# Mutating a minibinder against a WXG100 protein from Lentzea albidocapillata

The target is a WXG100 family type VII secretion target from Lentzea albidocapillata, or possibly one domain of it. Its binding site is a long, mostly helical surface of leucines, valines, alanines and a few aromatic residues, interspersed with charged and polar side chains.

Target sequence: MVSLGEVGQRLREVLLKAEQLINALRQAESLAKDACELLGPAGRGSRHEDDYSAVLRHWNDAHVGVGDLVTQAQQVSERIADI

The binder has 94 residues and meets this surface mainly through its second and third helices.

Starting design: MSLEERREEFRRVYERTREAVRRDSEASSRVLRPLAKFFESQYNVGEPLFEFLEKLREAAEEIGDEELERLYEELAKEAERNIDALAGSFRAYQ

The predicted pose of the binder on its target:
């Protein structure tokens, strides 16, 4: 059995990491939007066109999961608030 | 593959991609600077994700809370797919 002080410290560490993750996810979503808008037109007809398209497809595939990760991180924060 | 092994692979693939972008940037910096920022943002998601998972696992084990353990297991499954997709974008550039 851990002490209440040790429990509190562990939970504060988790909350800090959750906040950092959520911030990183939101920033990445903003940069992905900017990249899609910039790289699409600029990549058309270039020797790198196939590479750019593949990169953007992989990010788009991950985009749905970003929302789920934010939701799950928020659920962890809510559970911690109830402990 | 363990979470630690996935983290190391993610780092290796990112570092190779960062080096490739650096080499290419003198030829097309107008296009490649936004791409470099995009790859950096993907890395800045992956590392905090691995850190969060590590701290959540440690807390769930130390506290023994069943709900935190369940949330960790569900989050780890979802994170696995997202990390693979993020690393895929690194590999596609290479």
């Amino acid at each position: 059995m851990v002490s209440l002080g040790e429990v509190g410290q562990r939970l504060r560490e988790v909350l800090l990491k959750a906040e950092q993750l959520i911030n990183a996810l939101r920033q990445a979503e903003s940069l992905a939007k900017d990249a899609c808008e910039l790289l699409g037109p600029a990549g058309r007809g270039s020797r790198h066109e196939d590479d750019y398209s593949a990169v953007l497809r992989h990010w788009n595939d991950a985009h749905v999961g970003v929302g789920d990760l934010v939701t799950q991180a928020q659920q962890v924060s809510e559970r911690i608030a109830d402990i | 593959m363990s979470l630690e092994e996935r983290r190391e692979e993610f780092r290796r693939v990112y570092e190779r991609t960062r080096e490739a972008v650096r080499r290419d940037s003198e030829a097309s910096s107008r296009v490649l600077r936004p791409l470099a920022k995009f790859f950096e943002s993907q890395y800045n998601v992956g590392e905090p994700l691995f850190e969060f998972l590590e701290k959540l696992r440690e807390a769930a084990e130390e506290i023994g809370d069943e709900e935190l353990e369940r949330l960790y297991e569900e989050l780890a499954k979802e994170a696995e797919r997202n990390i693979d997709a993020l690393a895929g974008s690194f590999r596609a550039y290479q």

All structures and binding outcomes here are computed, not measured. Each variant adds one mutation to the running best, initially the starting design. Mutated positions always belong to the binder.

## L to V at position 56

Predicted affinity is higher with L to V at position 56, in helix 2. Leucine rests against target V76, whereas the shorter valine only grazes target V14 and V76. Binder K55 also gains contact with target V14, amid other gains and losses, so the smaller side chain may let the helix settle differently. The mutation is carried forward.

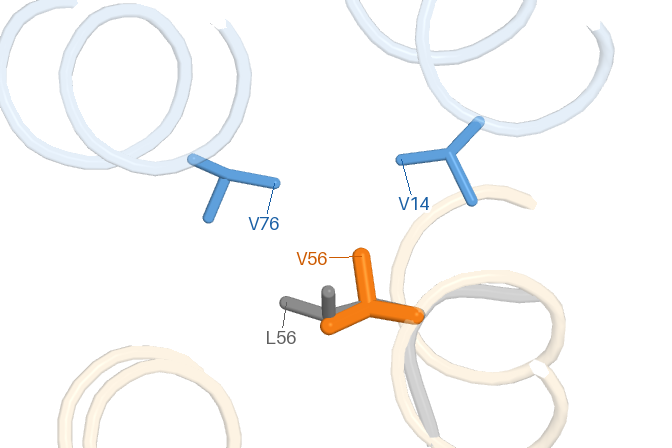
L to V at position 56 beside target V14 and V76, with the old side chain gray, the new one orange and target residues blue. Throughout, dashed lines are the polar contacts of just the one model drawn; the text counts only contacts that most of the models share.

## I to L at position 63

I to L at position 63, late in helix 2, leaves predicted affinity about the same. The side chain trades target V7 and L11 for target I83, plausibly an even exchange of hydrophobic contact. The running best keeps isoleucine.

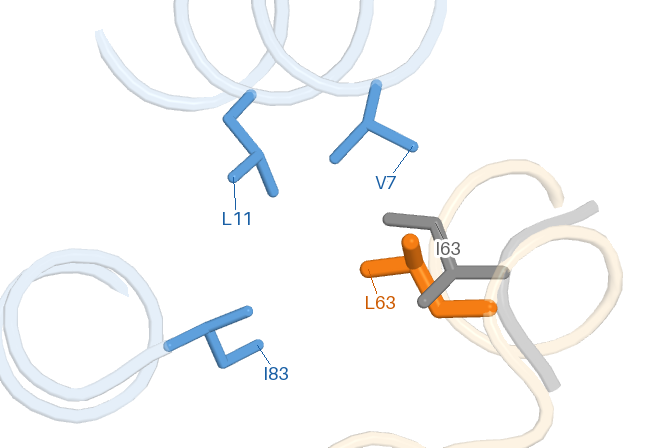
I to L at position 63, with target V7, L11 and I83.

## V to F at position 45

With V to F at position 45, in helix 2, the variant comes out far behind in the prediction. Valine sits against target L25, while the phenylalanine variant cannot be placed reliably on the target. The ring may be too large for the space between the helices. Valine stays.

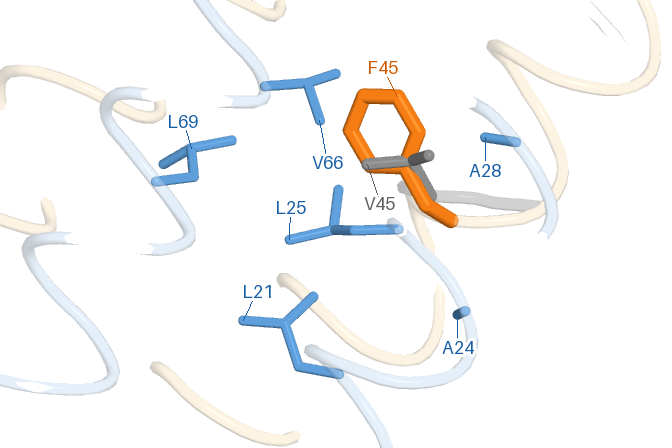
V to F at position 45 among target L21, A24, L25, A28, V66 and L69.

## L to S at position 75

The prediction is essentially level for L to S at position 75, in helix 3. Leucine only brushes target L69 and Q72, and serine forms hydrogen bonds with that glutamine. These bring no net gain, perhaps because they replace bonds to water. Leucine is retained.

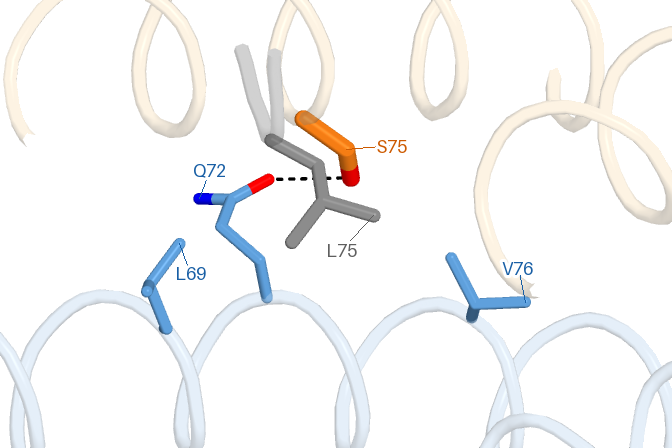
L to S at position 75, with target L69, Q72 and V76.

## A to M at position 79

Predicted affinity is far lower after A to M at position 79, in helix 3. Alanine lies just within reach of target L69, and methionine's long chain may not fit there. No dependable model of the complex emerges to confirm this, and alanine stays.

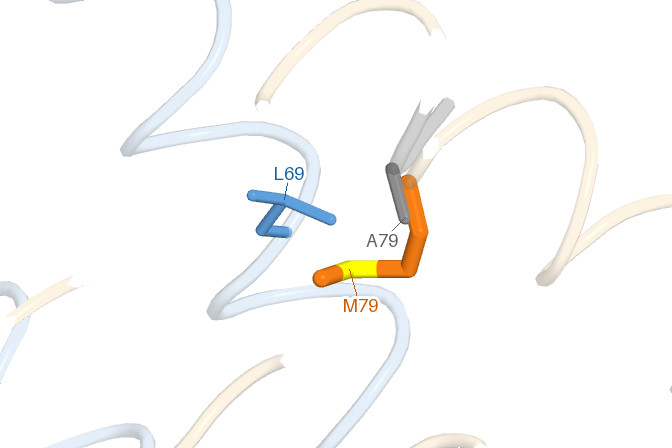
A to M at position 79 near target L69, with the variant laid onto the earlier design's pose.

## S to H at position 41

S to H at position 41, in helix 2, falls far behind in the prediction. Serine nestles against target A28 and L31. An imidazole ring probably needs more room than this close approach allows, although the variant's binding geometry is uncertain. Serine is kept.

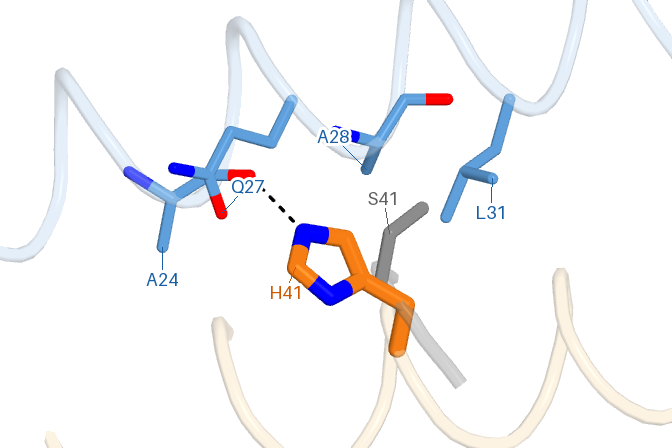
S to H at position 41, with target A24, Q27, A28 and L31.

## N to F at position 82

N to F at position 82, in helix 3, comes out ahead in the prediction. Asparagine touches target L69 and hydrogen-bonds to the backbone of target A62. Phenylalanine gives up that bond and spreads over target L25, A62, V66 and L69. Covering this nonpolar patch appears to be worth more than the polar link. This variant becomes the running best.

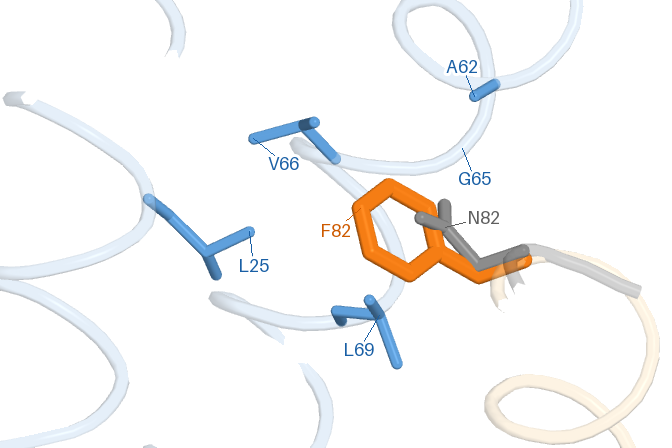
N to F at position 82 among target L25, A62, G65, V66 and L69.

## A to Y at position 85

A to Y at position 85, in helix 3, gives much lower predicted affinity. Alanine lies against target D61 and A62, and with tyrosine the model finds no convincing bound arrangement. Although only a turn from binder F82, this position seems to lack space for a ring. Alanine remains.

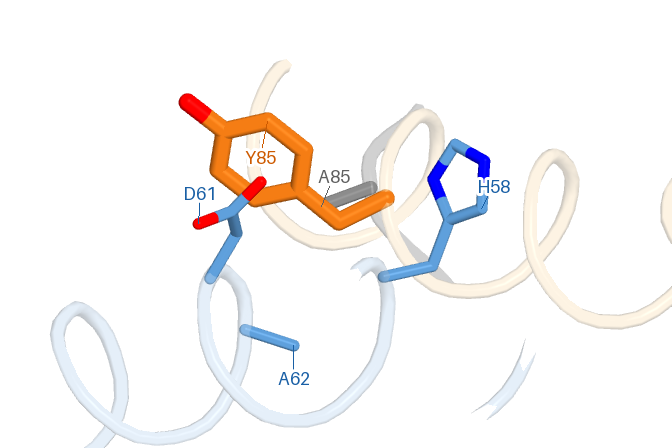
A to Y at position 85, with target H58, D61 and A62.

## E to Y at position 74

Predicted affinity is lower with E to Y at position 74, in helix 3. Tyrosine makes fuller contact with target Q72, which glutamate only skims. However, binder P48, F52 and V56 lose contact with target Q20, V14 and V76, respectively. The local gain may come at the cost of helix 2's fit, and glutamate stays.

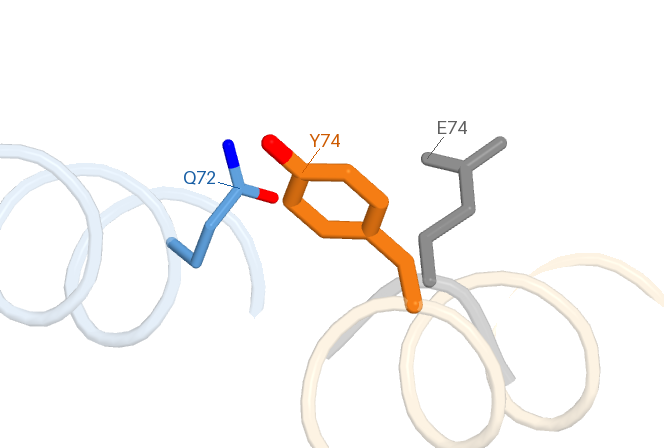
E to Y at position 74 beside target Q72.

## A to L at position 92

The variant with A to L at position 92, at the end of helix 3, ends up far behind in the prediction. Leucine keeps alanine's contacts with target A54 and V55 and adds target H58. Elsewhere, binder P48, L68 and F82 part from target Q20, R79 and A62, respectively, suggesting that the extra bulk shifts the binder along its length. Alanine is retained.

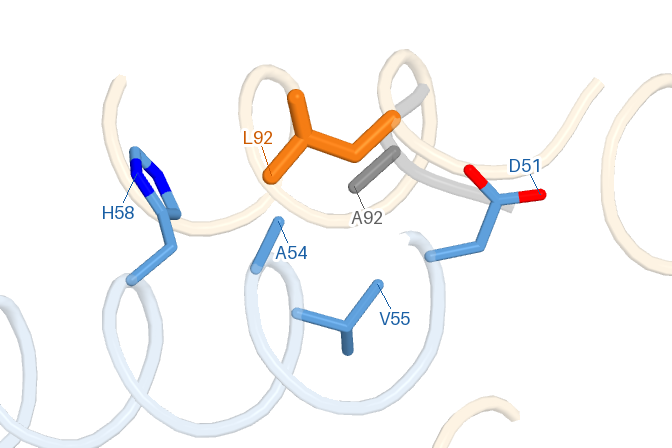
A to L at position 92, with target D51, A54, V55 and H58.

## E to D at position 62

Predicted affinity hardly moves with E to D at position 62, in helix 2. Aspartate preserves the salt bridge to target R10. It loses glutamate's packing against target V2 and R10 but also avoids the like charge of target E6, and these effects may cancel. The running best keeps glutamate.

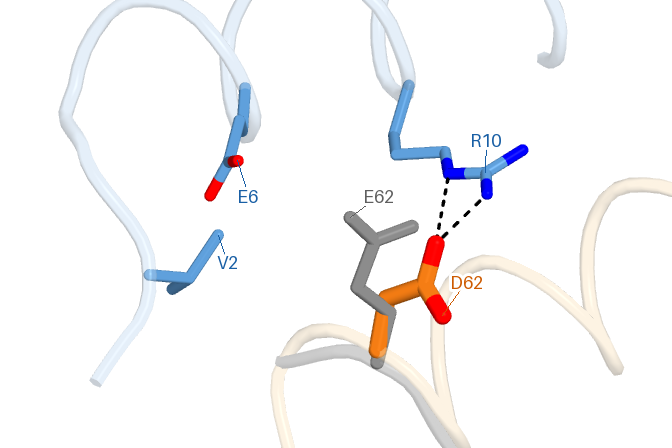
E to D at position 62, with target V2, E6 and R10.

## P to A at position 48

P to A at position 48, within helix 2, yields higher predicted affinity. Proline contacts target Q20 and L21, while alanine keeps only the latter. Binder S41 also loses target L31, and binder F82 loses target L25, so the contacts do not explain the gain. Alanine may instead favor a more regular helix by supplying the backbone NH that proline lacks. The mutation is carried forward.

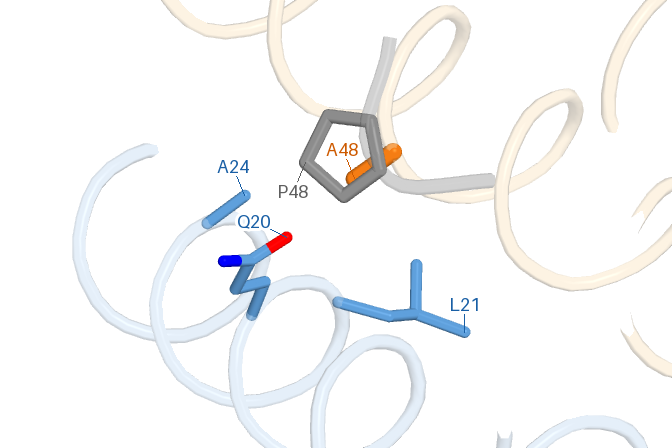
P to A at position 48, with target Q20, L21 and A24.

## F to L at position 52

Predicted affinity is far lower for F to L at position 52, in helix 2. The ring spans target V14, K17, A18 and A73, whereas leucine reaches only K17 and A18. Binder K55 gains contacts, but binder L49, V56 and I63 lose hydrophobic ones. Phenylalanine, which stays, seems to anchor this region by bridging two stretches of the target.

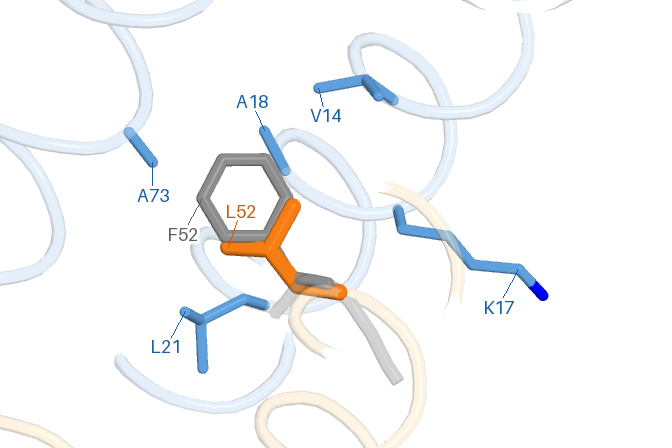
F to L at position 52 among target V14, K17, A18, L21 and A73.

## E to K at position 67

E to K at position 67, early in helix 3, comes out about even in the prediction. Both side chains lie against target R79, though lysine brings a like charge close to it. A new salt bridge between binder E58 and target R10 may offset the repulsion. The mutation is not adopted.

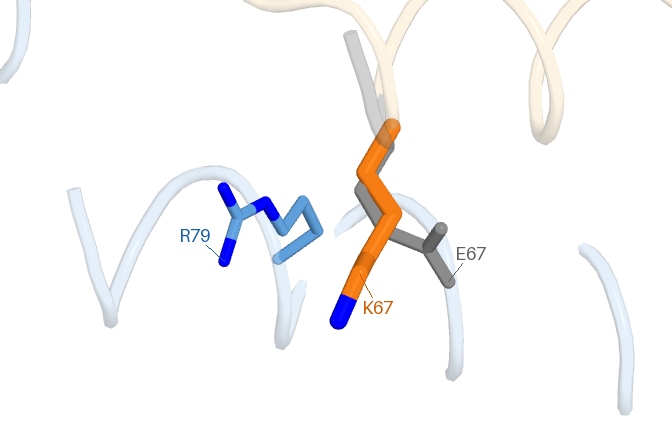
E to K at position 67 beside target R79.

## I to L at position 63, alongside A48 and F82

On the current running best, I to L at position 63 again leaves predicted affinity essentially unchanged. Leucine keeps isoleucine's contacts, now with target V7 and I83, and adds target V2 and R10. Either hydrophobic side chain appears adequate, and isoleucine remains.

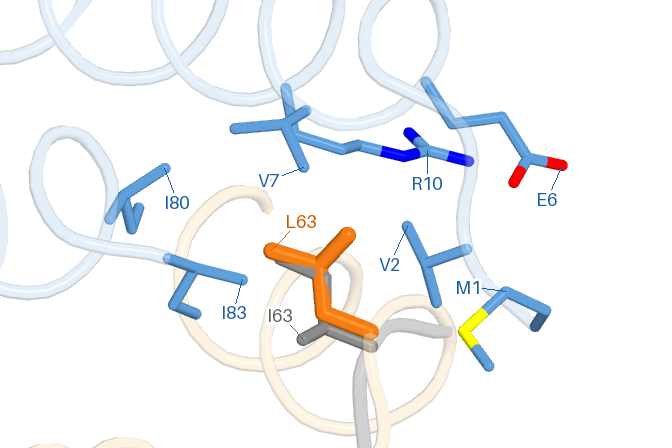
I to L at position 63, with target residues including V2, V7, R10 and I83.

## L to R at position 75

L to R at position 75, in helix 3, lands far behind in the prediction. Leucine lightly touches target L69, Q72, A73 and V76, while the arginine variant has no trustworthy bound structure. Since serine is tolerated here in an earlier variant, the likely problem is fitting a long, charged side chain into mostly nonpolar surroundings, rather than losing leucine. The mutation is dropped.

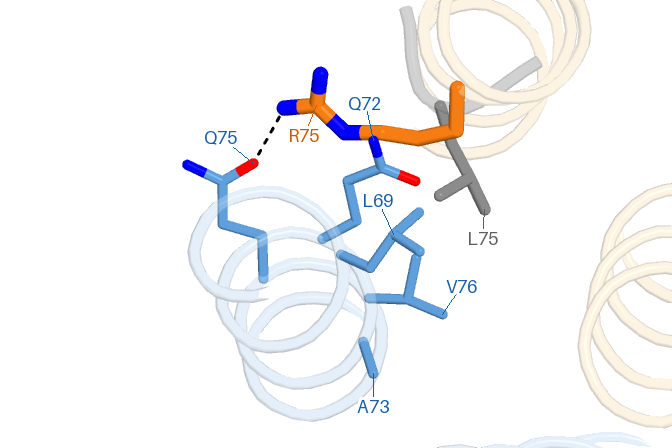
L to R at position 75 among target L69, Q72, A73, Q75 and V76.

## The resulting design

The overall best combines L to V at position 56, N to F at position 82 and P to A at position 48. Its predicted affinity is far higher than the starting design's, and its interface is modelled with confidence.

Final design: MSLEERREEFRRVYERTREAVRRDSEASSRVLRPLAKFFESQYNVGEALFEFLEKVREAAEEIGDEELERLYEELAKEAERFIDALAGSFRAYQ

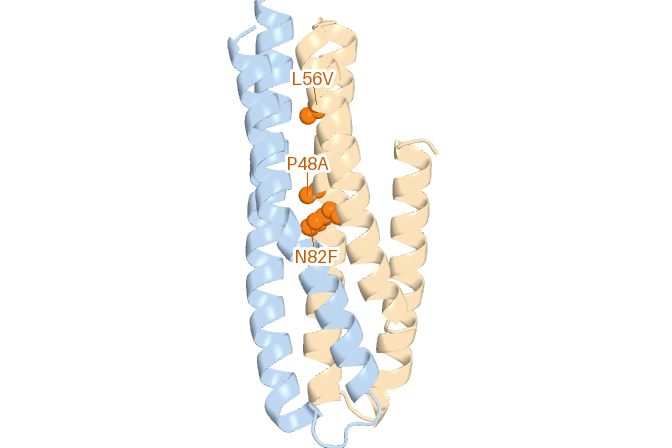
The whole final complex, with the target pale blue, the binder pale orange and the side chains that differ from the start as orange spheres.

## What this target wants from a binder

The predictions favor phenylalanine at two binder positions: 52, against target V14, K17, A18 and A73, and 82, against target A62, V66 and L69. They also prefer valine to leucine at binder position 56 and alanine to proline at 48. Binder F38, L49 and L71 extend the modelled hydrophobic contact, though no variant tests them.

Acidic binder residues E51, E62 and D65 pair with target K17, R10 and R79, respectively, but no variant isolates the value of these bridges. The binder tolerates aspartate at 62, leucine at 63, lysine at 67 and serine at 75, without predicted benefit.

Elsewhere, the predictions favor keeping binder S41, V45, A79, A85 and A92 compact, since the larger residue tried at each falls far behind. They also argue against tyrosine at 74 and arginine at 75. Added bulk seems to help only where a nonpolar patch has room to receive it.